# Nanobody design against a DUF922 domain-containing protein

The target is a DUF922 domain-containing protein from Alphaproteobacteria.

Target sequence: MRLFAWTLAALLAVCVGVPGQASASVTVKEKTVHYRISGVTGVALLKAMDRRGPKHGFRTRAIAQTSYSPAWTIEWRETAKDCRVERVSGVVSVTYTFPQAADALSPGMNRRWRAFLAGVTKHERMHGKIATQMARAVEKSISRLKISNDPGCRKARRETKRRMAEIYADYERKQYRFDALEHREGGKVERLIDALVLAPGV

Starting nanobody, numbered sequentially rather than by an antibody scheme: QVQLVESGGGLVQAGGSLRLSCAASGFTLRRKDTAWYRQAPGKEREWVAAIERYVGTTKYADSVKGRFTISRDNAKNTVYLQMNSLKPEDTAVYYCYVDSFDDYWGQGTQVTVSA

The two are predicted to dock like this:
Amino acid sequence: MRLFAWTLAALLAVCVGVPGQASASVTVKEKTVHYRISGVTGVALLKAMDRRGPKHGFRTRAIAQTSYSPAWTIEWRETAKDCRVERVSGVVSVTYTFPQAADALSPGMNRRWRAFLAGVTKHERMHGKIATQMARAVEKSISRLKISNDPGCRKARRETKRRMAEIYADYERKQYRFDALEHREGGKVERLIDALVLAPGV
Amino acid sequence: QVQLVESGGGLVQAGGSLRLSCAASGFTLRRKDTAWYRQAPGKEREWVAAIERYVGTTKYADSVKGRFTISRDNAKNTVYLQMNSLKPEDTAVYYCYVDSFDDYWGQGTQVTVSA
């Protein structure tokens, strides 16, 4: 369902001391990629996704995937009294992976396939939204960071890593809870698959 | 409140047959890939047979092909393993496995094949 990695990048640039509030930003970059599947029926398309979908765990494949990677740049301001954040900026790269039907579908089958993809897309975009909220929570926490008596900003750098890890773990739990709700008996994922494979009149 | 309940194990002579059952509650087996695994004493758990969601395509480990048959009864929400031409090396605890968002395992049922 998800794969994430993060890279902590910290830059110390103390050129000219300008009094002021920390400046902060988060940029989200989204990318969509596809894997191709063959089949002209709902069941054939489901089997193809089960065979070709992105890997999830050791032996499991997902229908779709959201992966994200935050990257951070932090500028520190060190004084005799304290260390504080001068600037923090983050880029969250979000990649969505979706199935793409390779064969021409009948008009009826195409309507079912498009409805299925719309539901899958809505589900995966919620993973992207939660990842964006995670990055904004990190930015907010780090932009307020100030540590007294911290030569070389050593304590501040350590506290930054601790806060990031804690927020990442909290939002990983939120991602899991969202998936657990959607995958429950009678949940949205089950209904999407049923609508794809259990055509009316059969 | 998901449950998987295996039954049908026991003691049987070589060449005999047993039918294992795995009754599920809390979800619908038609919508899930289901499998049987087994674990002999001192060995790692090994895959035996699987049945795919919806269509019910079956797959078997080479060691049981032609002797074992996996099936699903959607009305009873139950998966079966028919085991024929049993051998002493089939002696193990047999586990029902359901591949869902969470992995589900039964508690297991003992199969013992005497020479």

All structures and binding effects here are computed predictions that only experiments could confirm.

## CDR1 and CDR3 along the target's helices

Round 1 makes the binder mutations R30K and F101P, and predicted affinity is much lower. In the starting design, R30 only grazes target L198, while the F101 ring rests against target Y176, D179, A180 and H183. The variant cannot be placed reliably on the target. Trading that broad ring for a small, backbone-constraining proline is the likelier cause, though the mutations are not tested apart. The starting design remains the baseline.

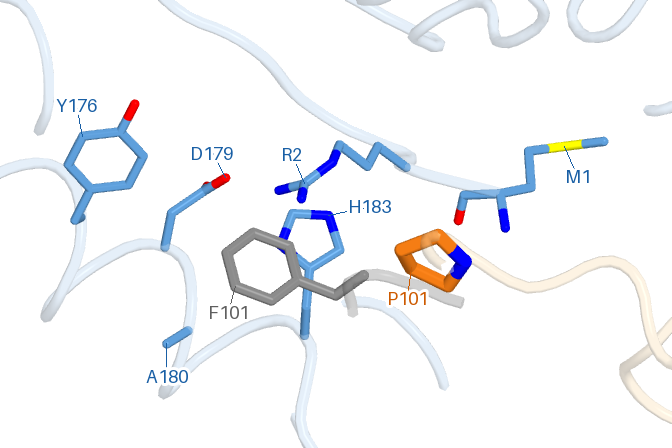
F101P beside target Y176, D179, A180 and H183, with the old side chain in gray, the new one in orange and target residues in blue. In every panel, a dashed line is a polar contact in that particular model; the text goes by what most predictions agree on, which may be fewer bonds.

Round 2 pairs D33N with D102E and is predicted to be helpful. Binder D33 holds a negative charge close to target D50, whereas the neutral N33 hydrogen-bonds to it, plausibly replacing repulsion with attraction. The longer E102 keeps the hydrogen bond to target Y176 and also lies against that residue. Elsewhere, binder E52 gains a salt bridge to target K47, and binder D99 meets target T60. Both mutations enter the baseline.

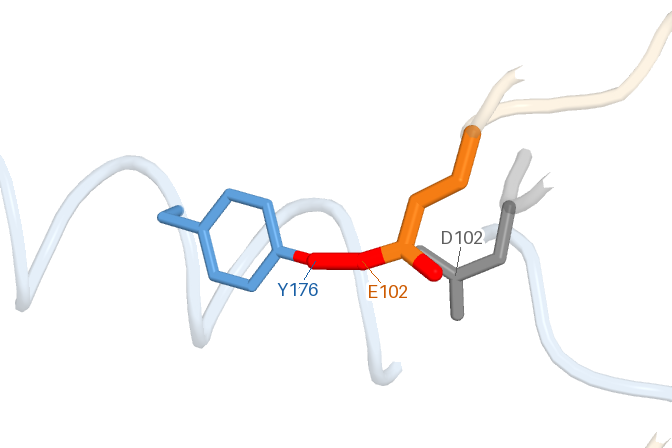
D102E in the binder, next to target Y176.

In round 3, R31W, Y97R and D99F together give much lower predicted affinity. Baseline R31 forms salt bridges with target E190 and D194, which tryptophan cannot reproduce. In CDR3, Y97 skims target F58 and T60, and D99 sits against T60. No dependable binding mode emerges for the variant, so the lost charge pairing is only a plausible explanation.

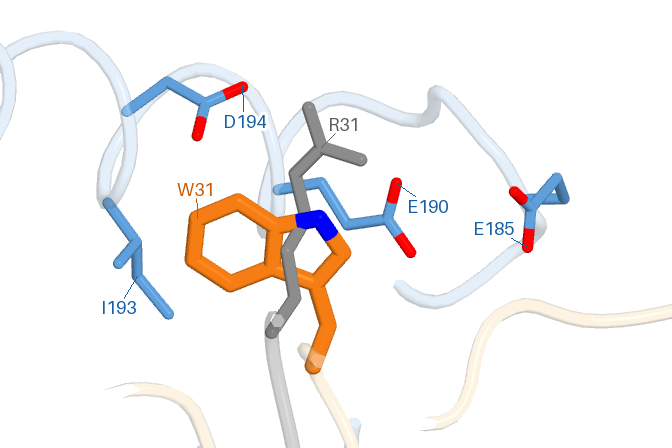
R31W with target E185, E190, I193 and D194.

## Around target D50 and E185

Round 4 introduces R53K, T57I and D103L, a set predicted to be very harmful. R53 in CDR2 lies against target L46 and forms a salt bridge with target D50, while binder T57 and D103 make only marginal contact. Lysine keeps the charge but may lack the reach and hydrogen-bonding geometry of arginine. The modelled complex is too uncertain to show which mutation is responsible.

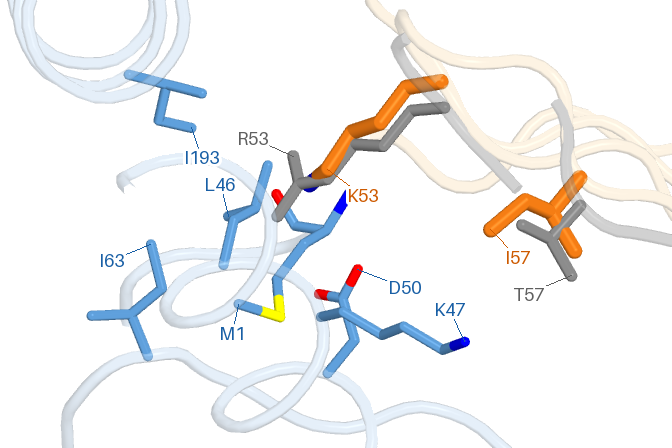
R53K and T57I near target L46, K47, D50 and I193.

With F27N, T28R and N33F, all in CDR1, round 5 sees predicted affinity fall sharply. In the baseline, T28 hydrogen-bonds to target E185 through both backbone and side chain, F27 brushes that glutamate, and N33 hydrogen-bonds to target D50. The variant has no trustworthy pose. Large side chains may fit poorly where these small polar ones sit, even when, like arginine, they complement the target's charge.

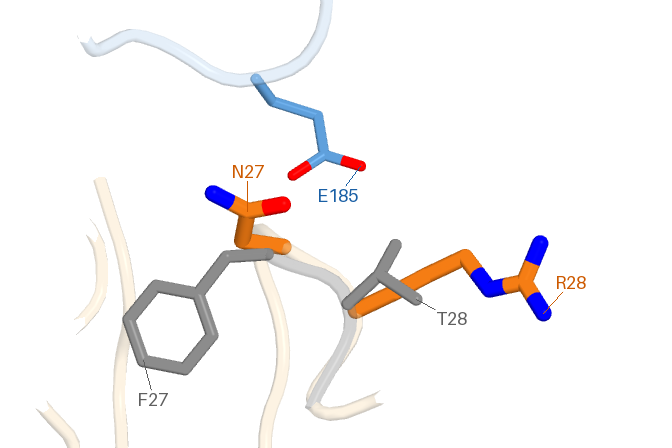
T28R and F27N near target E185, with the variant laid onto the baseline's pose.

## The surfaces around target L198 and Y176

Round 6 combines R30F, V55T and E102P, and predicted affinity is higher. F30 settles against target L198, which arginine hardly reached, and an aromatic ring is a natural partner for leucine. The other mutations give up contact: T55 draws away from target V43, and P102 loses the hydrogen bond and close fit to target Y176. The new hydrophobic contact, perhaps with a stiffer CDR3, may outweigh those losses. All three are carried forward.

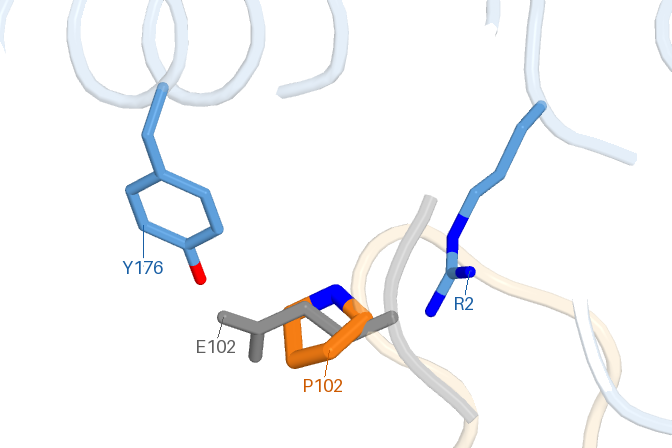
E102P beside target R2 and Y176.

Y54R and F101I, in round 7, are predicted to be very harmful. Y54 in CDR2 nestles among target L46, I193, V197 and L198 and hydrogen-bonds to target D194. Arginine would bring a charge into this mostly nonpolar patch, while isoleucine removes the flat ring that binder F101 lays against the target's Y176 to H183 stretch. Either could explain why the variant finds no convincing placement.

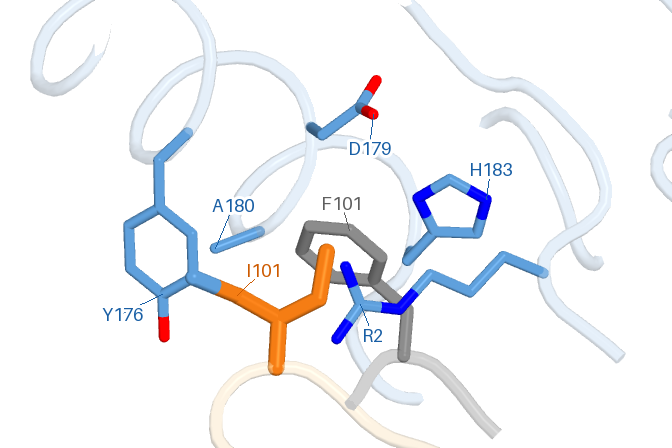
F101I with target R2, Y176, D179, A180 and H183.

Round 8 tries F30G along with the reversions N33D and T55V, and predicted affinity is far lower. Glycine gives up the contact with target L198, and D33 again puts like charges together at target D50. The salt bridge from binder E52 to target K47 also disappears, while V55 stays at the fringe of target V43. Lost packing and renewed repulsion probably both contribute.

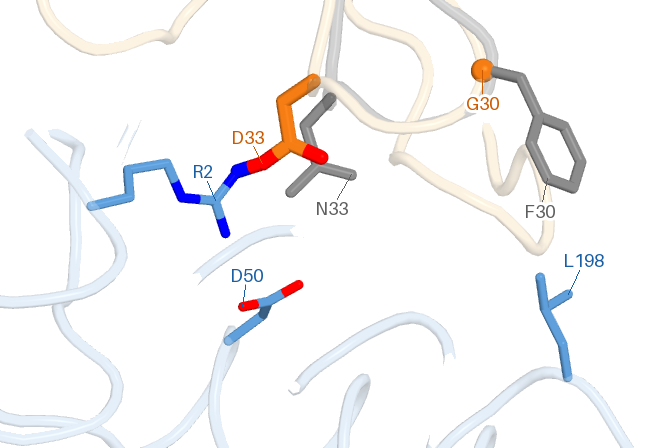
N33D and F30G with target R2, D50 and L198.

Round 9 brings Y54W, T57I and F101T, which are predicted to be strongly harmful. Tryptophan is still aromatic, but it is bulkier than Y54 and lacks the hydroxyl suited to bonding with target D194. Threonine could cover little of the surface that binder F101 occupies, and binder T57 has only a glancing contact with target K47 to lose. Without a reliable pose for the variant, these remain inferences from the baseline.

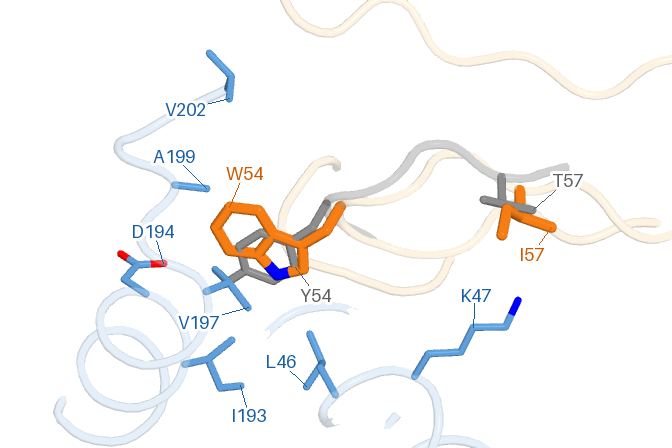
Y54W and T57I near target L46, K47, I193, D194 and V197.

## CDR2 against target L46, K47 and D50

In round 10, E52R and T55V lower predicted affinity. Reversing the charge at binder position 52 exchanges packing and a salt bridge with target K47 for a salt bridge with target D50, and V55 regains close contact with target V43. Both new contacts look reasonable, so the contacts alone do not explain the decline.

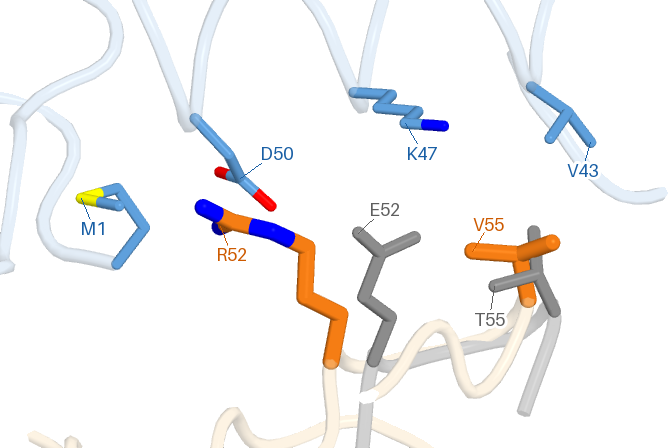
E52R and T55V beside target V43, K47 and D50.

Round 11 tests F27V with R53L, and the pair is predicted to be harmful. Binder position 27 remains at the edge of target E185 with either side chain. L53 still lies against target L46, but it loses arginine's salt bridge to target D50 and its contact with target M1. This suggests that nonpolar contact supplies only part of what R53 offers.

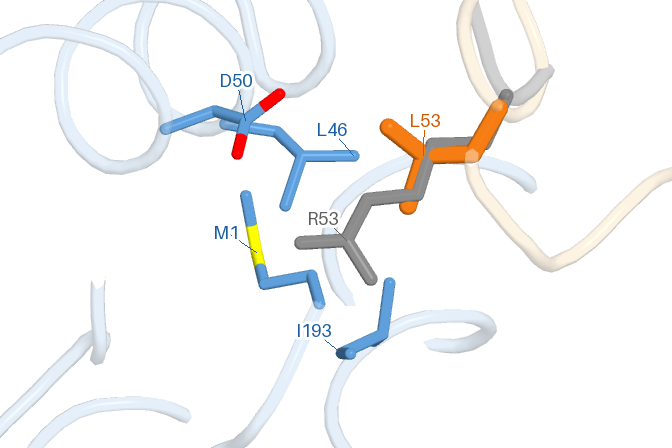
R53L with target M1, L46, D50 and I193.

## The CDR loops near target H183, T60 and D194

Round 12 makes T28H, F30S and F101L, and predicted affinity comes out lower. H28 keeps a side-chain hydrogen bond to target E185 and adds packing there, but the backbone hydrogen bond goes. S30 loses hold of target L198. L101 touches target H56 and H183 but no longer Y176, D179 or A180. The complex is still modelled, and the reduced coverage from losing both rings is a likely cost.

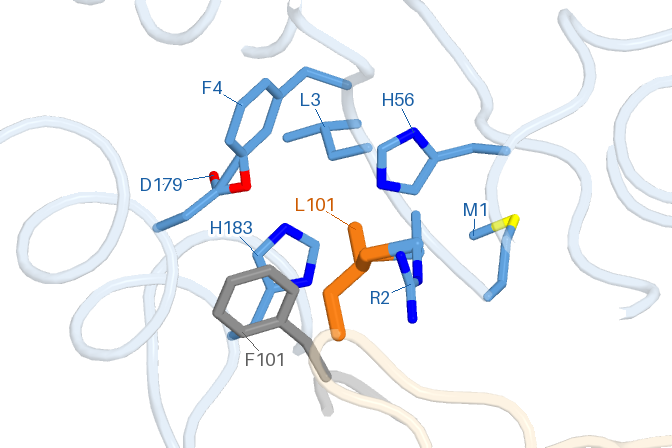
F101L near target R2, H56, D179 and H183.

Round 13's mutations, E52L and D99Q, are predicted to be helpful. L52 gives up the salt bridge to target K47 and rests against target D50. Q99 hydrogen-bonds to target T60, whereas D99 leaned on T60 and bonded to the backbone of target M1.

The surroundings shift too. Binder W47 gains contact with target F58, and binder T55 with target L46 and K47. Meanwhile, binder N33 loses its hydrogen bond to target D50, and binder Y37 and R53 part from target F58 and L46, respectively. The benefit may come from this overall reseating or from removing an acid near target D50, but neither mutation can be credited alone. Both join the baseline.

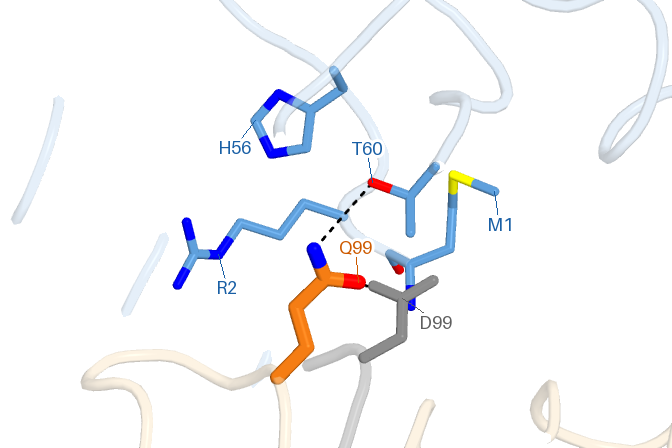
D99Q with target M1, R2, H56 and T60.

In round 14, F30Y and R31P leave predicted affinity much lower. Proline cannot make the salt bridges from binder R31 to target E190 and D194, and it may distort CDR1. Adding a hydroxyl to the ring beside target L198 seems the milder change. As in round 3, a variant without R31 cannot be positioned with confidence, which points to that arginine without isolating it.

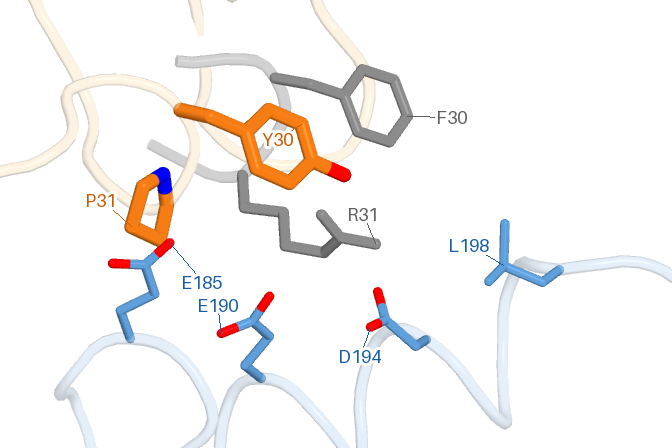
R31P and F30Y near target E185, E190, D194 and L198.

## CDR3 beside target R2 and Y176, and CDR2 beside D50

Round 15 puts P102I and D103W into CDR3, a change predicted to be harmful. Isoleucine, like proline, only brushes target Y176. In this baseline D103 forms a salt bridge with target R2, and W103 finds no lasting partner in its place. Binder K32 gains a salt bridge to target E185 and contact with target M1, but binder W47 leaves target F58, and binder K59 loses its hydrogen bond to the backbone of target R59. The losses appear to outweigh the gains.

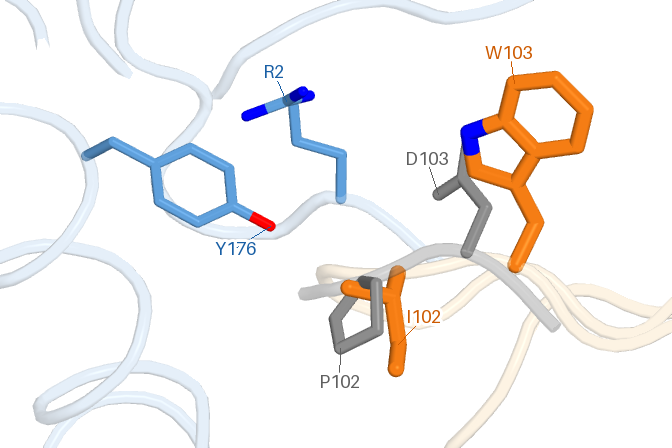
P102I and D103W beside target R2 and Y176.

Round 16 pairs L52F with P102L, and predicted affinity is lower. F52 makes no steady contact where leucine met target D50, and L102 remains peripheral to target Y176. The contacts that binder N33, Y37 and R53 lost in round 13 return, but binder W47 separates from target F58 and R59, and binder T55 from target L46. The larger ring may undo the earlier reseating, or the loss of proline may loosen CDR3.

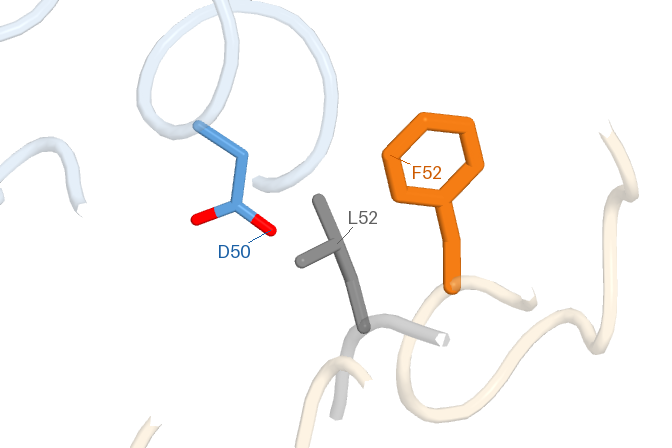
L52F in the binder, next to target D50.

## The interface as a whole

The best design is the baseline from round 13, which carries R30F, D33N, E52L, V55T, D99Q and D102P relative to the start. Its predicted affinity is much higher than the starting design's, and its interface is modelled with confidence.

Final sequence: QVQLVESGGGLVQAGGSLRLSCAASGFTLFRKNTAWYRQAPGKEREWVAAILRYTGTTKYADSVKGRFTISRDNAKNTVYLQMNSLKPEDTAVYYCYVQSFPDYWGQGTQVTVSA

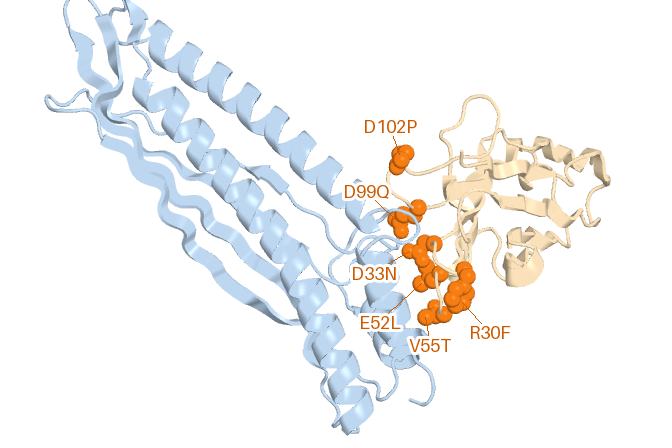
The final complex, with the target in pale blue, the binder in pale orange and the side chains that differ from the start as orange spheres.

The predictions favor aromatic rings on the target's helices, flanked by complementary charges. Binder Y54 fills the patch of target L46, I193, V197 and L198 while bonding to D194. Binder F30 covers target L198, and binder F101 spans target R2, Y176, D179, A180 and H183. Among charged binder residues, the preference is for R31 against target E190 and D194, R53 against target D50, and D103 against target R2.

Around these, neutral side chains of modest size fare best. Binder T28 and Q99 hydrogen-bond to target E185 and T60, respectively, binder L52 and T55 fit along the target's L46 to D50 stretch, and framework W47 meets target F58 and R59. Binder N33 probably matters more for avoiding repulsion than for its hydrogen bond, which the best design lacks. Proline at binder position 102 may contribute loop shape, since it makes little contact.

Because every round changes several residues, these preferences are inferred from combinations. The predictions argue against replacing the binder's rings at 30, 54 and 101, removing its arginines at 31 and 53, placing an acid at 33, or adding bulky side chains at 52 and 103.